Side-chain edits in a minibinder against a Funneliformis protein

A tryptophan, accompanied by tyrosines and a methionine, marked the largely helical site on the target, 10064_t:CDS:1 from Funneliformis. The structures and outcomes described here came from computational models, and none was tested experimentally.

Target sequence: MSTSAVTTLFPSYNTNFLDELKYSDEYLEDSDDSGDSDSMPQSYLIPKLHEDGHENFNNETSADAQLFVEDLPAPFWIHRNYLEPQSTFFKDKFEEYISGKPMEIKVPSPENFEPLLEYLYTGDGDKWYDSMNLDNYYEVWTNVNFLGLGHEANAICMAYYQNVVLEN

Starting binder sequence: SKYRKTVEKLRKHVEEGIDDEQREFLIRFLAMMYVYDRDKMSEEDRKLLLDFMRENSDNWKEILKEVAKEYAQ

The binder had 73 residues, so all higher numbers belong to the target. Its second helix supplied most of the interface, laying Phe25, Arg28, Phe29 and Met32 against a surface that included Trp141, Met158 and Tyr161. Each trial was compared with the working design, the best found up to that point, beginning with the starting binder.

The first trial combined E21Y and M33Y, and the predicted verdict was essentially unchanged binding. Binder Glu21 had rested against Tyr138, whereas its replacement only grazed Trp141. Binder Tyr33 reached the target's Leu9, but the pose shifted and binder Glu24 lost its hydrogen bond to Tyr138. Gains and losses may have cancelled, and neither edit was kept.

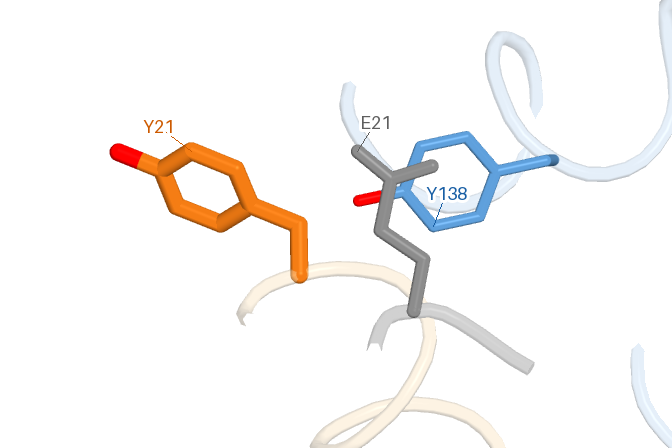
E21Y beside Tyr138, with the old side chain gray, the new one orange and target residues blue, as in all close-ups. In every panel, a dashed line is a polar contact in that particular model; only those that persist from model to model count as bonds in the text.

With F29H and D37S, the binder was predicted to perform far worse than the working design. Binder Phe29 had sat among the target's Leu9, Met158, Tyr161 and Gln162, while binder Asp37 only skimmed the target. The variant could not be placed reliably. A polar imidazole plausibly suited this greasy patch poorly, although the two edits were not separated.

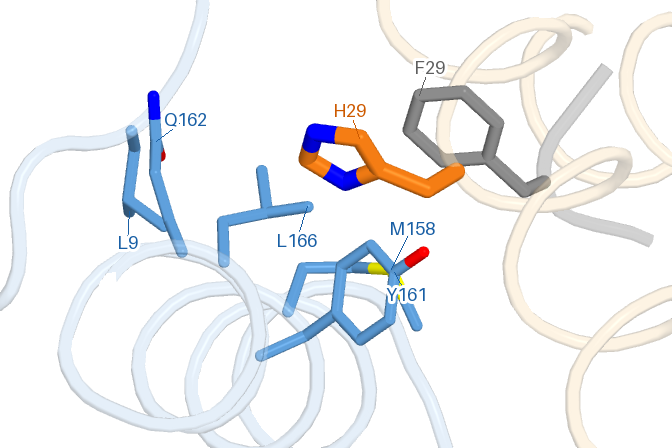
F29H with target Leu9, Met158, Tyr161, Gln162 and Leu166.

The interaction made by the K9R and K65A variant was computed to lose much of its strength. Binder Lys9 had formed a salt bridge with Glu167, and binder Lys65 had no lasting target contact. No dependable pose emerged. Since arginine retains the positive charge, the original contacts offered no clear explanation.

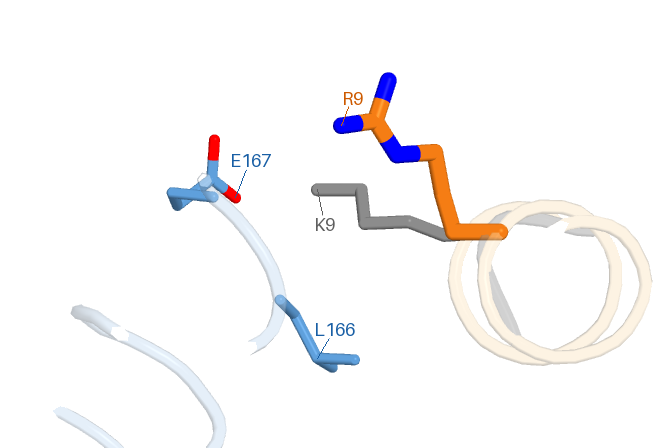
K9R near target Leu166 and Glu167, with the variant laid onto the earlier pose.

R38I was likely a large setback. Binder Arg38, on the second helix, had only brushed the target's Leu28, yet the isoleucine variant had no trustworthy placement. A β-branched side chain may have disturbed the helix, but so faint a contact did not explain the loss.

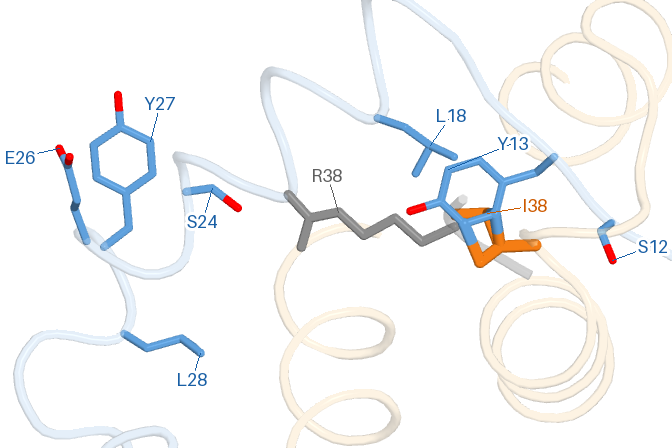
R38I with nearby target residues, including Tyr13, Leu18, Tyr27 and Leu28.

The affinity of the Q22H and M33R variant was estimated to be far higher than that of the working design. Binder Gln22 had lain at the fringe of Tyr137 and Tyr161; His22 settled against Tyr138 and made a backbone hydrogen bond with it. Binder Arg33 leaned on the target's Phe10, which methionine had scarcely reached. As the pose shifted, binder Lys9 exchanged its salt bridge for contact with Leu166 and a hydrogen bond to its backbone. Both new side chains have flat, polar groups suited to partly exposed aromatic rings, though neither could be credited alone. The pair entered the working design.

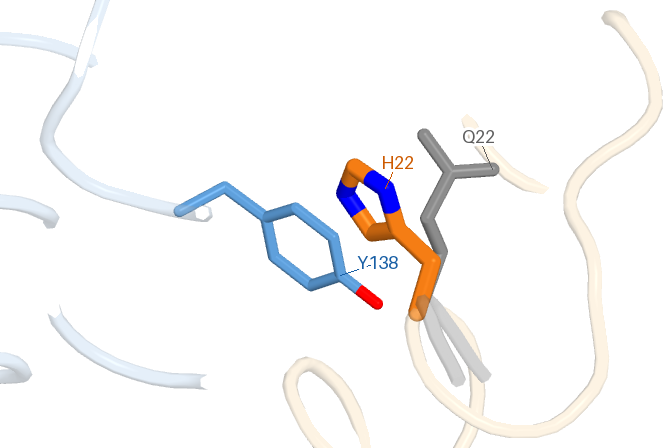
Q22H beside target Tyr138, with the old binder laid onto the new pose.

For F25L with Y71V, the modelled verdict was reduced binding. Binder Phe25 had spanned Tyr137, Tyr138, Trp141, Met158 and Tyr161, but leucine retained only Tyr138 and Trp141. In the fourth helix, binder Tyr71 had lain against the target's Phe17, whereas valine merely grazed His151. Both smaller side chains covered less surface, and new contacts elsewhere in the shifted pose apparently did not compensate.

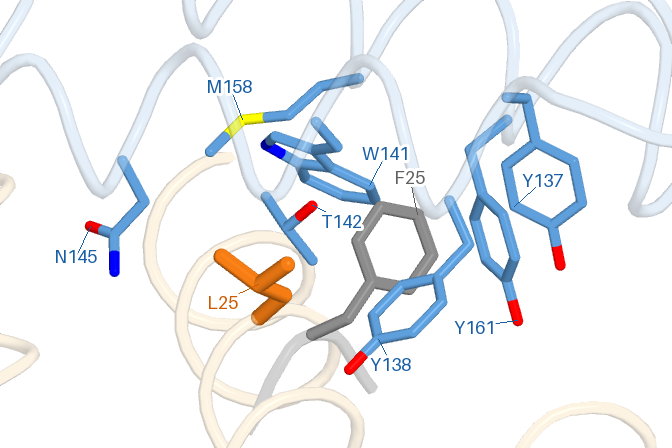
F25L with target residues including Tyr137, Tyr138, Trp141, Met158 and Tyr161.

The F29I form was predicted to perform far worse than the working design. The binder's phenylalanine had nestled among Met158, Tyr161, Gln162 and Leu166, and without it the binder's position became uncertain. Isoleucine is also hydrophobic, so this result, alongside the earlier histidine variant, suggested that the patch needed a broad, nonpolar ring.

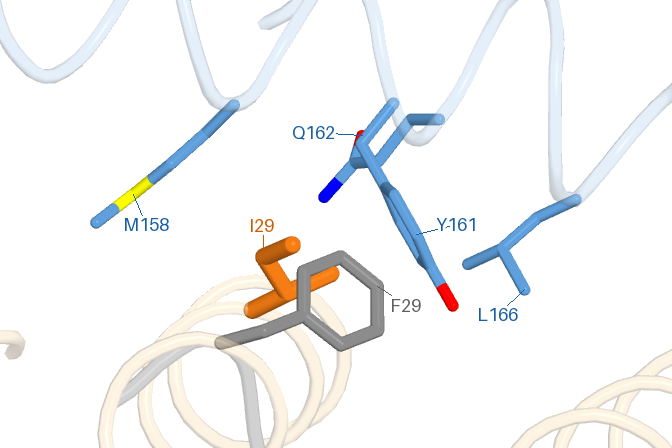
F29I with target Met158, Tyr161, Gln162 and Leu166.

With F25L alone, the modelled interaction weakened greatly. Leucine again failed to reach Tyr137, Met158 and Tyr161, and the pose moved, pulling binder Glu21 off Trp141 and Thr142. This isolated the cost of replacing Phe25, whose ring probably bridged the target's helices. Why the loss had been milder alongside Y71V was unclear.

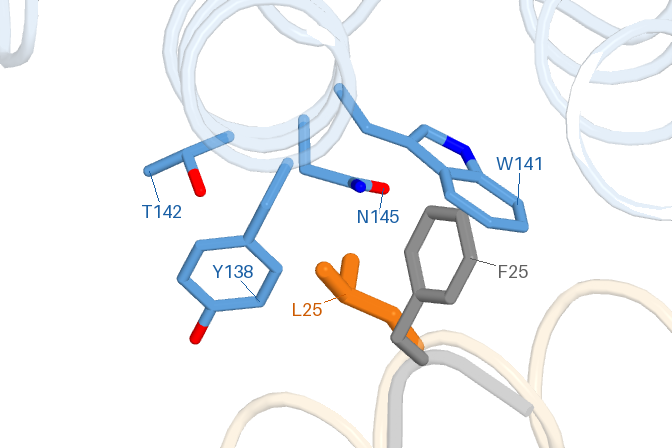
F25L near target Tyr138, Trp141, Thr142 and Asn145, with the old binder laid onto the new pose.

K9Y was likely a major step backward. From the first helix, binder Lys9 had lain along Leu166 and hydrogen-bonded to its backbone; the tyrosine variant found no reliable pose. Given the earlier arginine variant, a slender chain ending in a small amine may have fitted this edge better than a bulkier group.

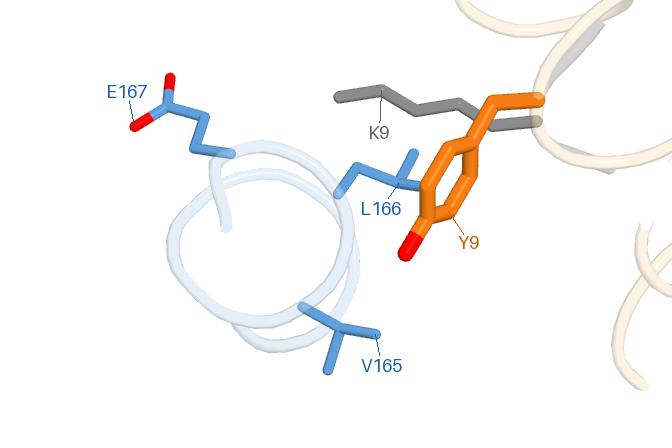
K9Y near target Val165, Leu166 and Glu167, with the variant laid onto the earlier pose.

The Q73E variant's affinity was estimated to be close to that of the working design. The binder's terminal glutamine had just reached the target's Tyr13, and glutamate made no persistent contact. Although the pose shifted, this position seemed to contribute little, and the edit was not adopted.

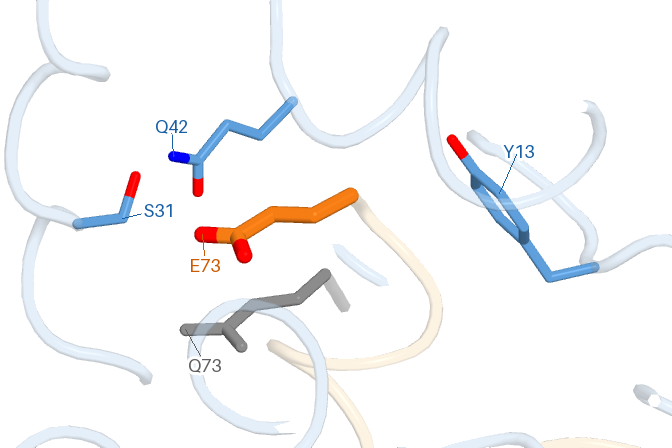
Q73E with target Tyr13, Ser31 and Gln42.

The computed verdict on I27V with R38H was improved binding. Neither binder position had been in steady contact with the target, and Val27 remained out of touch. His38, however, met the target's Phe17 and Glu20, while binder Tyr71 gained a hydrogen bond to the backbone of the target's Asn14. Histidine could suit such a mixed aromatic and acidic surface, but its share of the gain was not isolated. Both edits were carried forward.

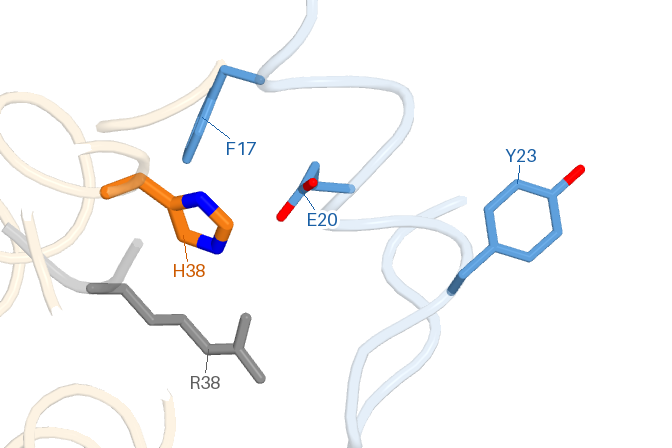
R38H with target Phe17, Glu20 and Tyr23.

The H38Y form was expected to perform on a par with the working design. Tyrosine gave up the histidine's contacts with the target's Phe17 and Glu20, and binder Tyr71 lost its hold on the target's Asn14. These contacts therefore seemed dispensable, which cast doubt on them as the source of the preceding gain. His38 was retained.

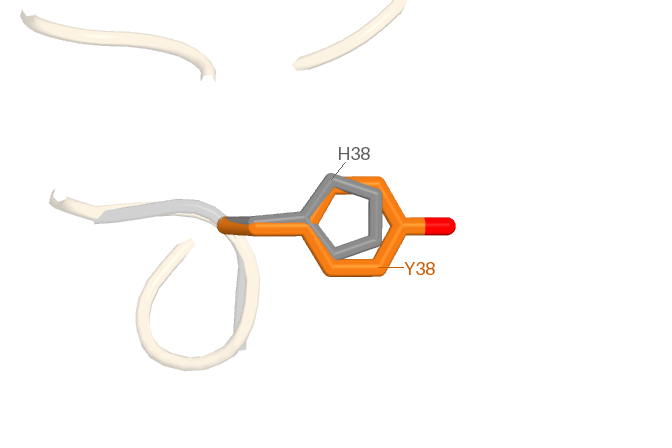
H38Y, with the old binder laid onto the new pose and no target residue close enough to be drawn.

The interaction made by the E21Y variant was predicted to lose a great deal of strength. Binder Glu21 had lain against Trp141 and Thr142, but tyrosine kept only Thr142, and binder Tyr71 parted from the target's Asn14. The same edit had been tolerated alongside M33Y in the starting binder, so its cost probably depended on context, perhaps because a rigid ring fitted the newer pose poorly.

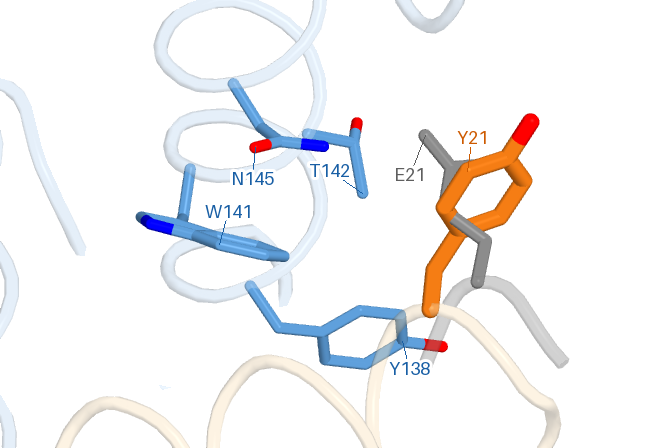
E21Y with target Tyr138, Trp141, Thr142 and Asn145.

H13K was likely an improvement. Binder His13 had been in marginal contact with Tyr161, lysine had no steady partner, and binder Ala68 lost contact with the target's Phe17. The contacts did not account for the gain, although lysine's greater helix propensity might have steadied the first helix. The edit joined the working design.

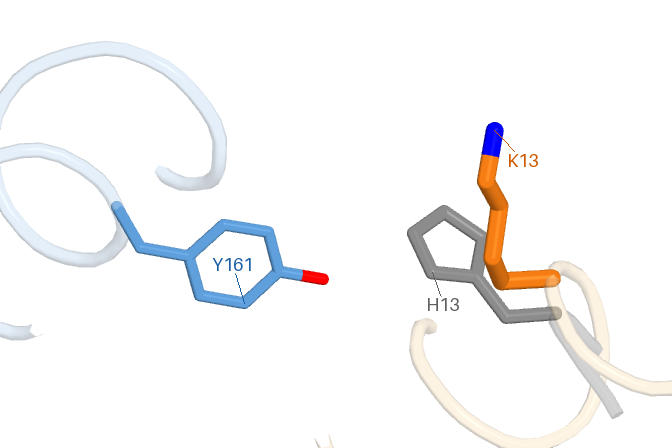
H13K near target Tyr161.

With R28H and Y34L, affinity was estimated to be far lower than that of the working design. Binder His28 touched Met158 as arginine had, and binder Leu34 brushed the target's Phe17 where tyrosine had made no regular contact. The pose shifted, but the contacts neither explained the loss nor pointed to either edit.

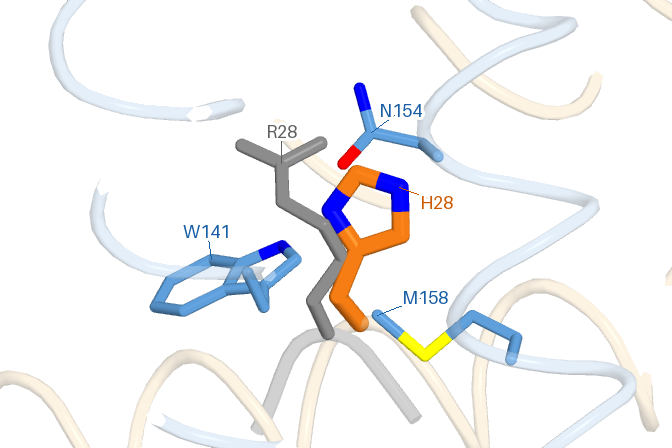
R28H with target Trp141, Asn154 and Met158.

For R33W with H38W, the predicted verdict was sharply reduced binding. Binder Arg33 had by then rested on the target's Leu9, whereas tryptophan only skimmed the target's Phe10 and Gln162. Binder Trp38 extended its reach from the target's Phe17 to Asn14 and Glu20. Meanwhile, binder Lys9 no longer lay along Leu166, and binder Arg28 left Met158. The bulky rings may have won peripheral contact at the expense of the established fit, though their effects were not separated.

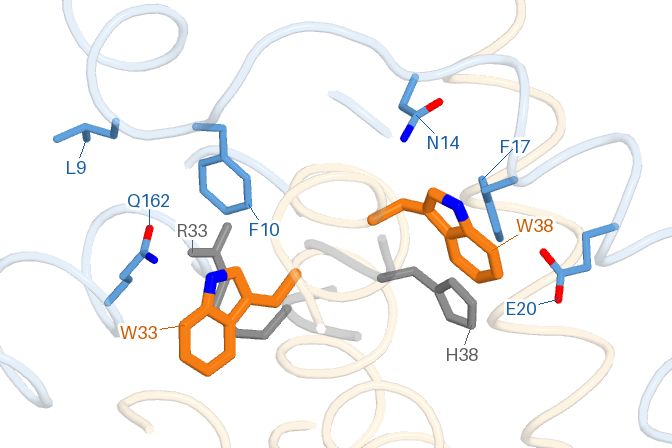
R33W and H38W with target Leu9, Phe10, Asn14, Phe17, Glu20 and Gln162.

The best design overall carried H13K, Q22H, I27V, M33R and R38H. It was predicted to bind far better than the starting binder, with a confidently modelled interface.

Final binder sequence: SKYRKTVEKLRKKVEEGIDDEHREFLVRFLAMRYVYDHDKMSEEDRKLLLDFMRENSDNWKEILKEVAKEYAQ

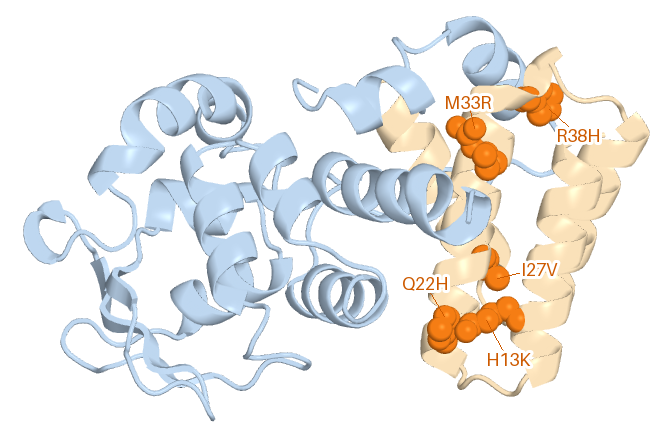
The final complex, with the target pale blue, the binder pale orange and side chains that differ from the start as orange spheres.

Taken together, the predictions favored phenylalanines at binder positions 25 and 29, the first spanning the surface around Trp141 and the second covering the patch from Met158 to Leu166. At the edges they favored a lysine at binder position 9 against Leu166 and a glutamate at 21 beside Trp141. Histidine at 22, against Tyr138, and arginine at 33, near the target's Leu9 and Phe10, were supported as a pair. Lysine at 13 was preferred without an evident contact, and position 38 accepted histidine or tyrosine. Binder Met32, against Met158, and Tyr36, hydrogen-bonded to His151, extended the interface but were never varied.

The models disfavored aliphatic substitutes for either central phenylalanine, tyrosine at binder position 9 or, in the later pose, at 21, isoleucine at 38, and paired tryptophans at 33 and 38. What they favored was a well-fitted aromatic core bordered by polar side chains of modest bulk.